# Side-chain swaps in a minibinder against a DUF2971 protein

The target is a DUF2971 domain-containing protein from Morganellaceae.

Target sequence: SINNIMRYKMTPLYKYTTANNCKHTLNNHSFRWSNISEFNDPFECLCLNPTDLASHARMIAITLSINSLMLQNNQIQTYIEQAPNHPMMMFLSKLRKKILDSYNEIMGNYTVQCYQKIEREIHNTLISNVKLFNQLNTFSNKNLLSDVSKIIFNSSGVLCLSQSKNNILMWSHYSQDHTGVMFELDKELFSFGNEVSISEVKYQNDVPECSYDDLLGINRQLFKDQNDNLFNILTSIKSSSWSYEEEVRLLRIIRNDQRLYPLPIDAFKAIYLGCKIDHEDKVEIMALAEKNLPNVPIYQTEINKESYTLNYSQINS

Starting binder: MKKQQYKDEIIYLADKISFEELKEKILEMAKQTDDEETLQMLVSMAIEAIIFGYLMEEFEESL

This is the structural model for those sequences.
Amino acid sequence: SINNIMRYKMTPLYKYTTANNCKHTLNNHSFRWSNISEFNDPFECLCLNPTDLASHARMIAITLSINSLMLQNNQIQTYIEQAPNHPMMMFLSKLRKKILDSYNEIMGNYTVQCYQKIEREIHNTLISNVKLFNQLNTFSNKNLLSDVSKIIFNSSGVLCLSQSKNNILMWSHYSQDHTGVMFELDKELFSFGNEVSISEVKYQNDVPECSYDDLLGINRQLFKDQNDNLFNILTSIKSSSWSYEEEVRLLRIIRNDQRLYPLPIDAFKAIYLGCKIDHEDKVEIMALAEKNLPNVPIYQTEINKESYTLNYSQINS
Amino acid sequence: MKKQQYKDEIIYLADKISFEELKEKILEMAKQTDDEETLQMLVSMAIEAIIFGYLMEEFEESL
Repeated sequence: SINNIMRYKMTPLYKYTTANNCKHTLNNHSFRWSNISEFNDPFECLCLNPTDLASHARMIAITLSINSLMLQNNQIQTYIEQAPNHPMMMFLSKLRKKILDSYNEIMGNYTVQCYQKIEREIHNTLISNVKLFNQLNTFSNKNLLSDVSKIIFNSSGVLCLSQSKNNILMWSHYSQDHTGVMFELDKELFSFGNEVSISEVKYQNDVPECSYDDLLGINRQLFKDQNDNLFNILTSIKSSSWSYEEEVRLLRIIRNDQRLYPLPIDAFKAIYLGCKIDHEDKVEIMALAEKNLPNVPIYQTEINKESYTLNYSQINS
Repeated sequence: MKKQQYKDEIIYLADKISFEELKEKILEMAKQTDDEETLQMLVSMAIEAIIFGYLMEEFEESL
């Protein structure tokens, strides 16, 4: 399958980490899966303005219609009376009765069929009422898509790996200035089943575009791959300034703040110690590896005096 | 997404809904069904209820 082909092309993968985190991983064979909001790139989790103005007005209309049906009439009427010229209140004043009639026509049950009928009625009303459509589109909430997307992503768990084995920037940034460790991981890391998705980070100069339809997705809920596409857009696109990372992300949904997940022991193929690793850390790490990952080769990283690269020499047998 | 994953997602999203009446109705509907299509609809409805909160907050600030 396509997933199996991707897995073969992506391995081995590397995890750069600190000496202290390495000791924890050696004790429990686990890595911590980060929330995407924790990343040091302030452009992470950004998504763009809608590229389709019709979807903006439709999003507002559907949202107002569905939620006004579930609220008490007195509350909605109070809003309309407070600001009868506000575009949202003009919409509610004009169309609420028609939407309520459509709901009652389907026996007053809020089913998938009722929801779809209301959505279609709103769509037809907007395409036939240009003034109302334009008024709703002038209502601007420029942060809405970004803010709601962050709420959706707060349940994310991300394990960041790299395809790059000999990378002095990764050692500097993620292994505490070459004092830490790099793990080599192989295809067995993909034994999580379908709870975990895999994504190569795409590097580009512009923040990605997404639409309110991607977010609201009622038609796209029936095409479940669209939810994966939105999640992928928002979690797996970074500035080209980070392209040296050659990043591959493992993605899962985390609800209960459990962020430590073990890998299968046979996914750990090698351990590389940084060229500036502290002696006491090195001794402890080698002892833990012998105990908990027997037969895994351990390499000492050394500076290559002829080029800006690193040499790796095995130090255990 | 599996049925239990949808129910867990609905519970998470409902906690972010600012209008308590909307939250309670969505959670009650989710308890009364195991139908995947209905659960997918409820995920969308929960997202829309969150968006409604943002829209109404902006409306109230404009008064």

Nothing here is measured in a lab: every structure and outcome is a computational prediction.

## Round 1

The binder's third helix takes M41→F, E48→S and E58→K. M41 packs against target T111, V112 and Y115, while E48 hydrogen-bonds to target N67 and Y115, and E58 to target N141.

This variant is predicted to bind better and becomes the working design. F41 reaches target Y110, S48 adds a hydrogen bond to N67, and K58 only grazes N141. An aromatic ring between two tyrosines plausibly helps, though no swap is isolated.

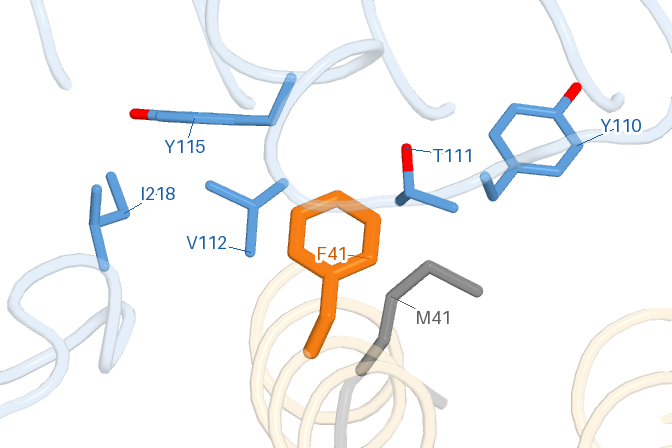
M41→F near target Y110, T111 and Y115, with the old side chain gray, the new one orange and target residues blue. In every panel, a dashed line is a polar contact in that particular model; the text follows the consensus of the predictions, so the two can differ.

## Round 2

The swaps are K25→D, F41→M, I50→V and F52→Y. K25, on helix 2, hydrogen-bonds to target M70. F41 sits against target Y110, I50 against I151 and I152, and F52 against T63, L64, N67 and L71.

The modelled interaction weakens. D25 loses contact, M41 gives up Y110, V50 keeps only I151, and Y52 only L64. The added hydroxyl may fit poorly in this largely nonpolar site.

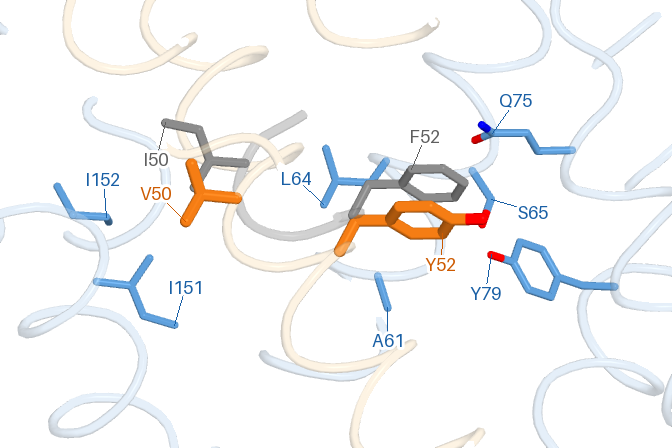
F52→Y and I50→V, with target L64, Y79, I151 and I152.

## Round 3

Next come Y12→W, S48→A and I50→L. Y12, on helix 1, hydrogen-bonds to the backbone of target I152. S48 bonds to target N67, and I50 touches I151 and I152.

In silico, these swaps should lower affinity sharply. L50 keeps its partners, but W12 moves toward target F231 without the backbone bond, and A48 retains only its main-chain bond. Losing two hydroxyls is a likely cost.

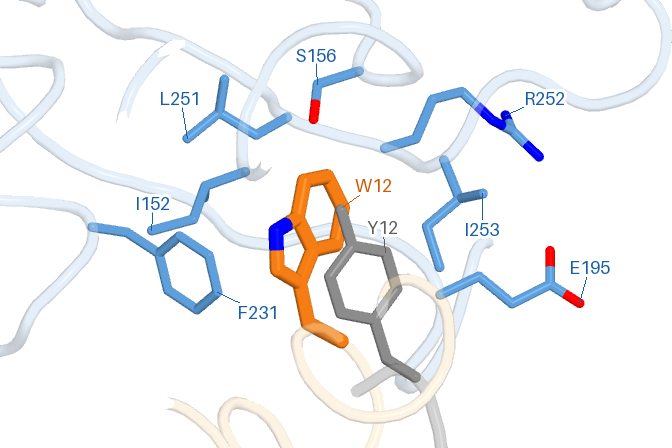
Y12→W among target I152, S156, F231 and I253.

## Round 4

E21→M, M29→Y and F41→D change helices 2 and 3. E21 hydrogen-bonds to target Q72 and N73, while M29 and F41 both lean on target Y110.

This combination tends to worsen predicted binding greatly. The binder docks differently, and none of the new residues holds a contact. Aspartate is probably a poor match for the tyrosine patch.

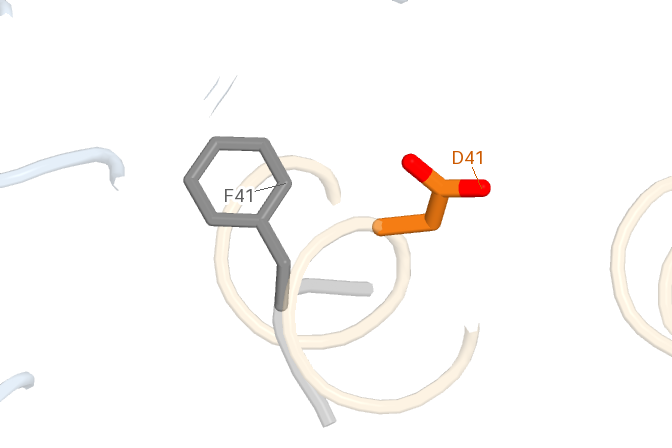
F41→D, with the old binder laid onto the new pose and no target residue close enough to draw.

## Round 5

This round makes F19→V, E37→K and I50→Q. F19, in a loop, rests on target L71, E37 has no stable partner, and I50 meets target I151 and I152.

Introduce these and predicted binding hardly moves, so the working design stays. V19 and K37 only brush the target, and Q50 keeps I151. The pose shifts, and a new salt bridge from binder E9 to target R255 may offset lost packing.

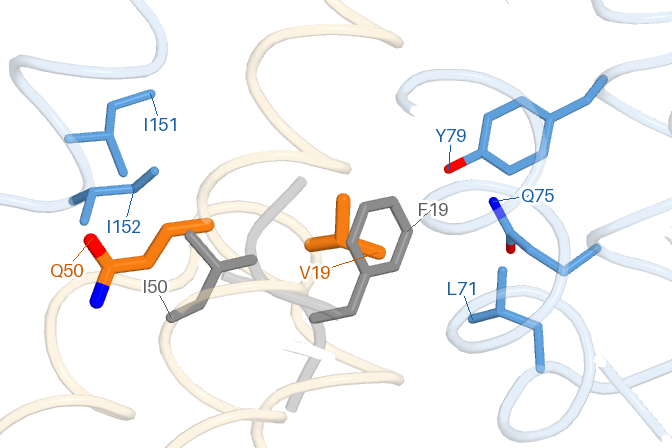
I50→Q and F19→V, with target L71, Y79, I151 and I152.

## Round 6

The swaps are K25→M, F41→L and I47→S. K25 bonds to the backbone of target M70, F41 covers the target's tyrosine patch, and I47 packs against target L216.

Predicted engagement wanes steeply. In a different pose, M25 makes no lasting contact, L41 leaves the patch, and S47 bonds to the backbone of target L215. Shrinking two hydrophobic side chains may unseat helix 3.

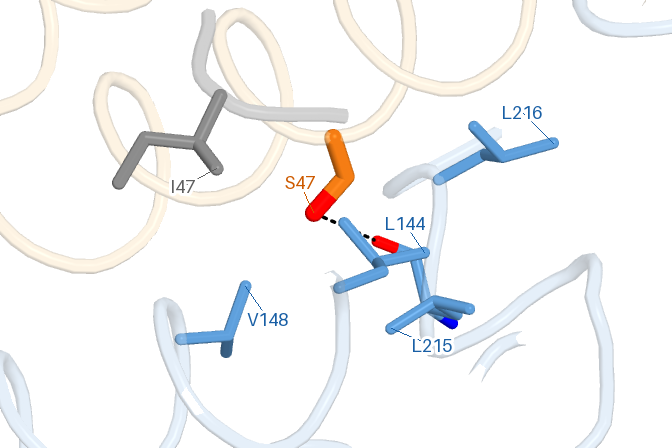
I47→S near target L215 and L216, with the old binder laid onto the new pose.

## Round 7

Here L13→K, K16→R, L22→F and L63→I go in together. L13 skims target I152, K16 hydrogen-bonds to target N154 and S155, L22 packs against target N67, M70 and L71, and binder L63 grazes target Q82 and A83.

The variant is expected to bind far worse. No reliable placement emerges, so contacts cannot explain the loss.

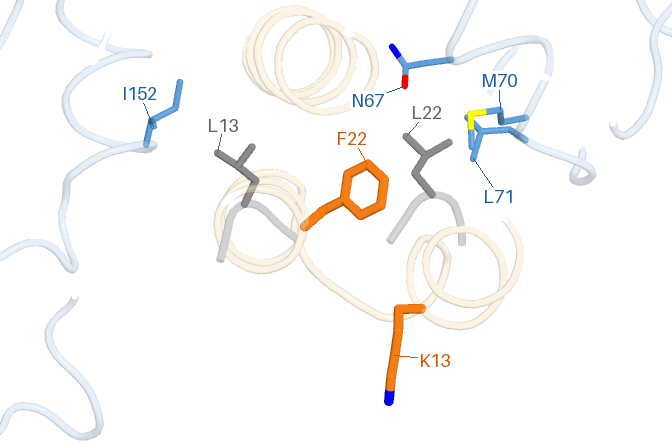
L22→F and L13→K laid onto the earlier design's pose, near target M70, L71 and I152.

## Round 8

L22→F returns, with K2→D and F19→M. K2 has no target partner, while F19 and L22 share target L71.

The computed interaction is weaker. D2 stays unengaged, M19 slips off L71, and F22 keeps leucine's partners. Binder E21 loses its hold on target L71 and Q72, perhaps because the larger ring nudges helix 2.

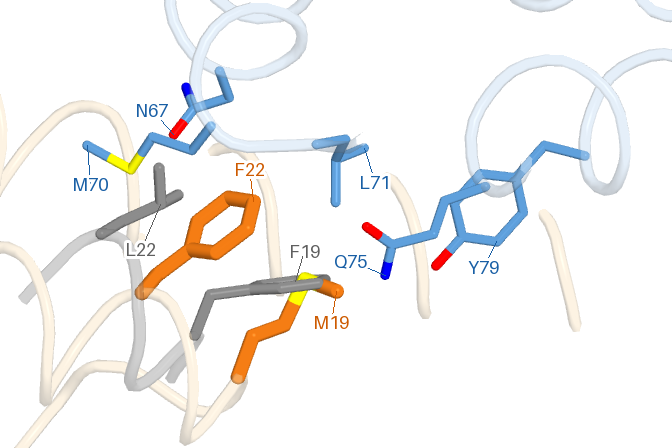
L22→F and F19→M beside target N67, M70, L71 and Y79.

## Round 9

The swaps are I11→E, F19→N, L22→S and M29→K. I11 makes no lasting target contact, F19 and L22 touch target L71, and M29 touches target Y110.

In silico, this set should raise affinity, and it becomes the working design. N19 hydrogen-bonds to target N74 and Q75, and binder E21 now bonds to N74 too. K29 keeps Y110, while E11 and S22 make only glancing contacts. The polar residues seem to suit this amide-rich target loop, though the credit is shared.

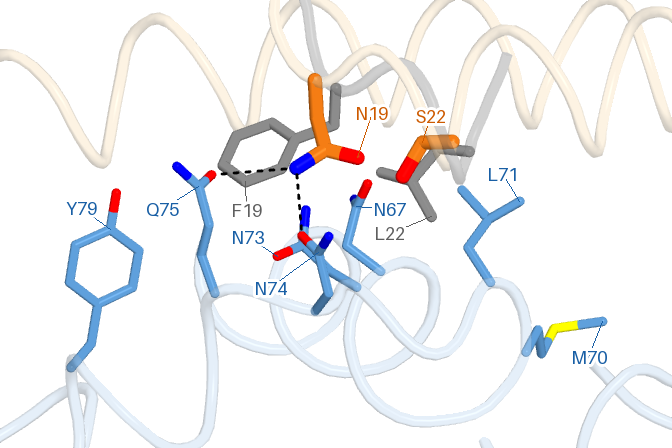
F19→N and L22→S near target L71, N73, N74 and Q75.

## Round 10

Next are Q5→M, K25→T and D34→E. Q5 and D34 have no regular target partners, while K25 bonds to the backbone of target L71 and Q72.

Together they tend to worsen modelled binding. M5 reaches target N194, E195 and S197, T25 packs on Y110, and E34 remains free. The new contacts apparently cannot repay the backbone bonds lost by both K25 and binder Y12.

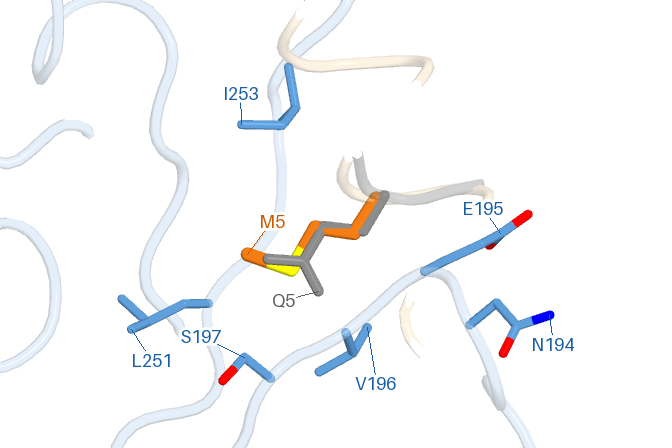
Q5→M near target N194, E195 and S197, with the old binder laid onto the new pose.

## Round 11

Helix 3 takes F41→L, M45→N and F59→L. F41 spans target M70, Y110 and Y115, M45 meets I66, L71 and Y110, and F59 nestles among target Y79, A83, H86, M88 and M89.

What follows is a large decline in predicted binding. L41 disengages, N45 scarcely touches, and L59 keeps only Y79 and M89. Hydrophobic packing thins at both ends of the helix, the likely cause.

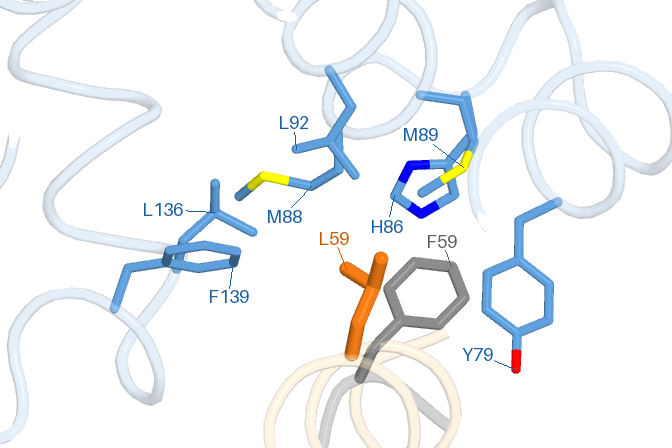
F59→L among target Y79, H86, M88 and M89.

## Round 12

The swaps are F41→V, F52→R, Y54→F and K58→F. F41 covers the tyrosine patch, F52 packs near target L64 and I76, Y54 hydrogen-bonds to target N141 and D147, and K58 skims F139 and N141.

Modelled engagement falls heavily, and the pose shifts. V41 loses M70 and Y115, R52 keeps only T63, and F54 lacks the hydrogen bonds, although F58 gains packing. A charge in the nonpolar site of F52 is probably costly.

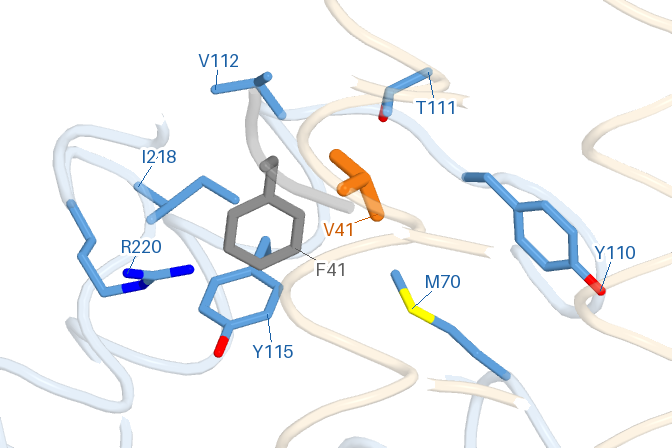
F41→V near target M70, Y110, V112 and Y115.

## Round 13

This round makes E21→F, S22→R, K29→R and M45→W. E21 bonds to target N74, S22 brushes L71 and N73, and K29 and M45 share target Y110.

The variant is predicted to bind worse. F21 and W45 contact target M70 and R22 meets N67, but R29 and W45 both leave Y110. Binder N19 also loses its hydrogen bonds, suggesting that added bulk disrupts the polar network.

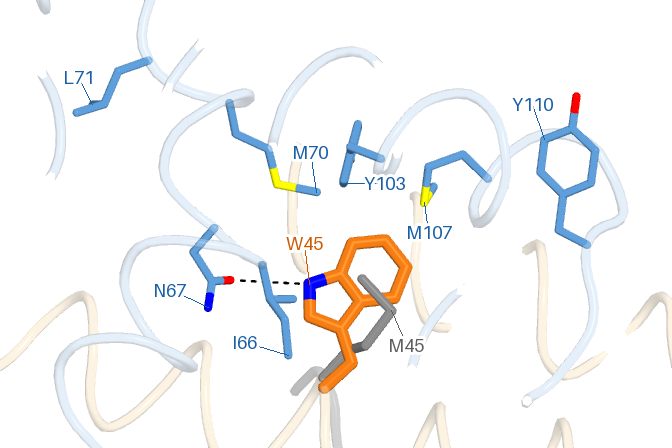
M45→W near target I66, M70, L71 and Y110.

## Round 14

The swaps are N19→F, Y54→A, M56→A and L63→I. N19 bonds to target N74 and Q75, and Y54 to N141 and D147. M56 packs against target Y79 and M88, and binder L63 grazes A83.

The predicted interaction is roughly preserved, and the working design stays. F19 packs against target N73 and Q75, A56 keeps Y79, and A54 and I63 touch only lightly. A new bond from binder S62 to target H86 may compensate, but the contacts do not fully explain this tolerance.

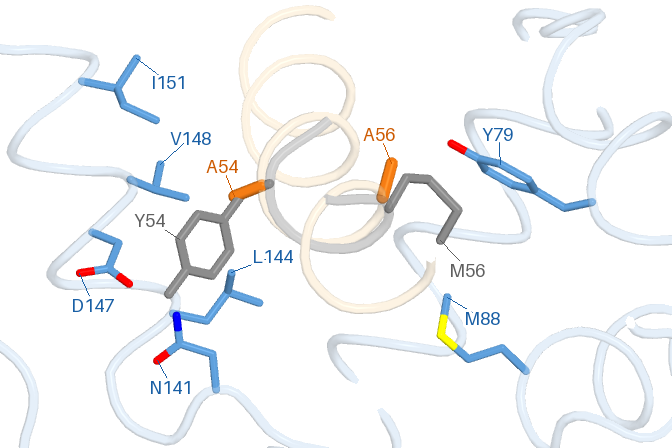
Y54→A and M56→A, with target Y79, M88, N141 and D147.

## The final design

The best design comes from round 9 and carries I11→E, F19→N, L22→S, M29→K, M41→F, E48→S and E58→K. It is predicted to bind far better than the start, with a confidently modelled interface.

Final binder: MKKQQYKDEIEYLADKISNEESKEKILEKAKQTDDEETLQFLVSMAISAIIFGYLMEKFEESL

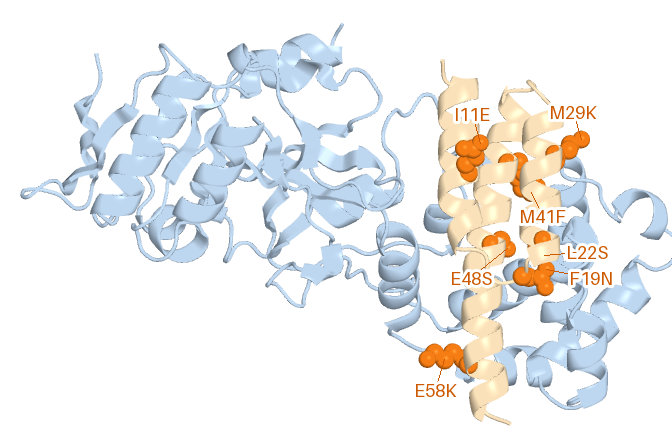
The final complex, with the target pale blue, the binder pale orange and side chains that differ from the start as orange spheres.

## What this target wants

Every round combines swaps, so preferences at single positions are inferences. The predictions favor a hydrophobic helix 3, with F41 against target Y110 and Y115, M45 against I66 and L71, I47 against L216, F52 near L64 and I76, and F59 between Y79 and M89.

Around that core, they favor hydrogen-bonding side chains: binder Y12 and K16 toward the target's I152 to S156 stretch, S48 toward N67, and E21 and K25 toward the L71 to N74 segment. Binder positions 19, 50, 54 and 56 appear more forgiving.

They disfavor smaller or charged replacements for the three phenylalanines, loss of the hydroxyls at 12 and 48, shortening of K25, and bulky residues at 22.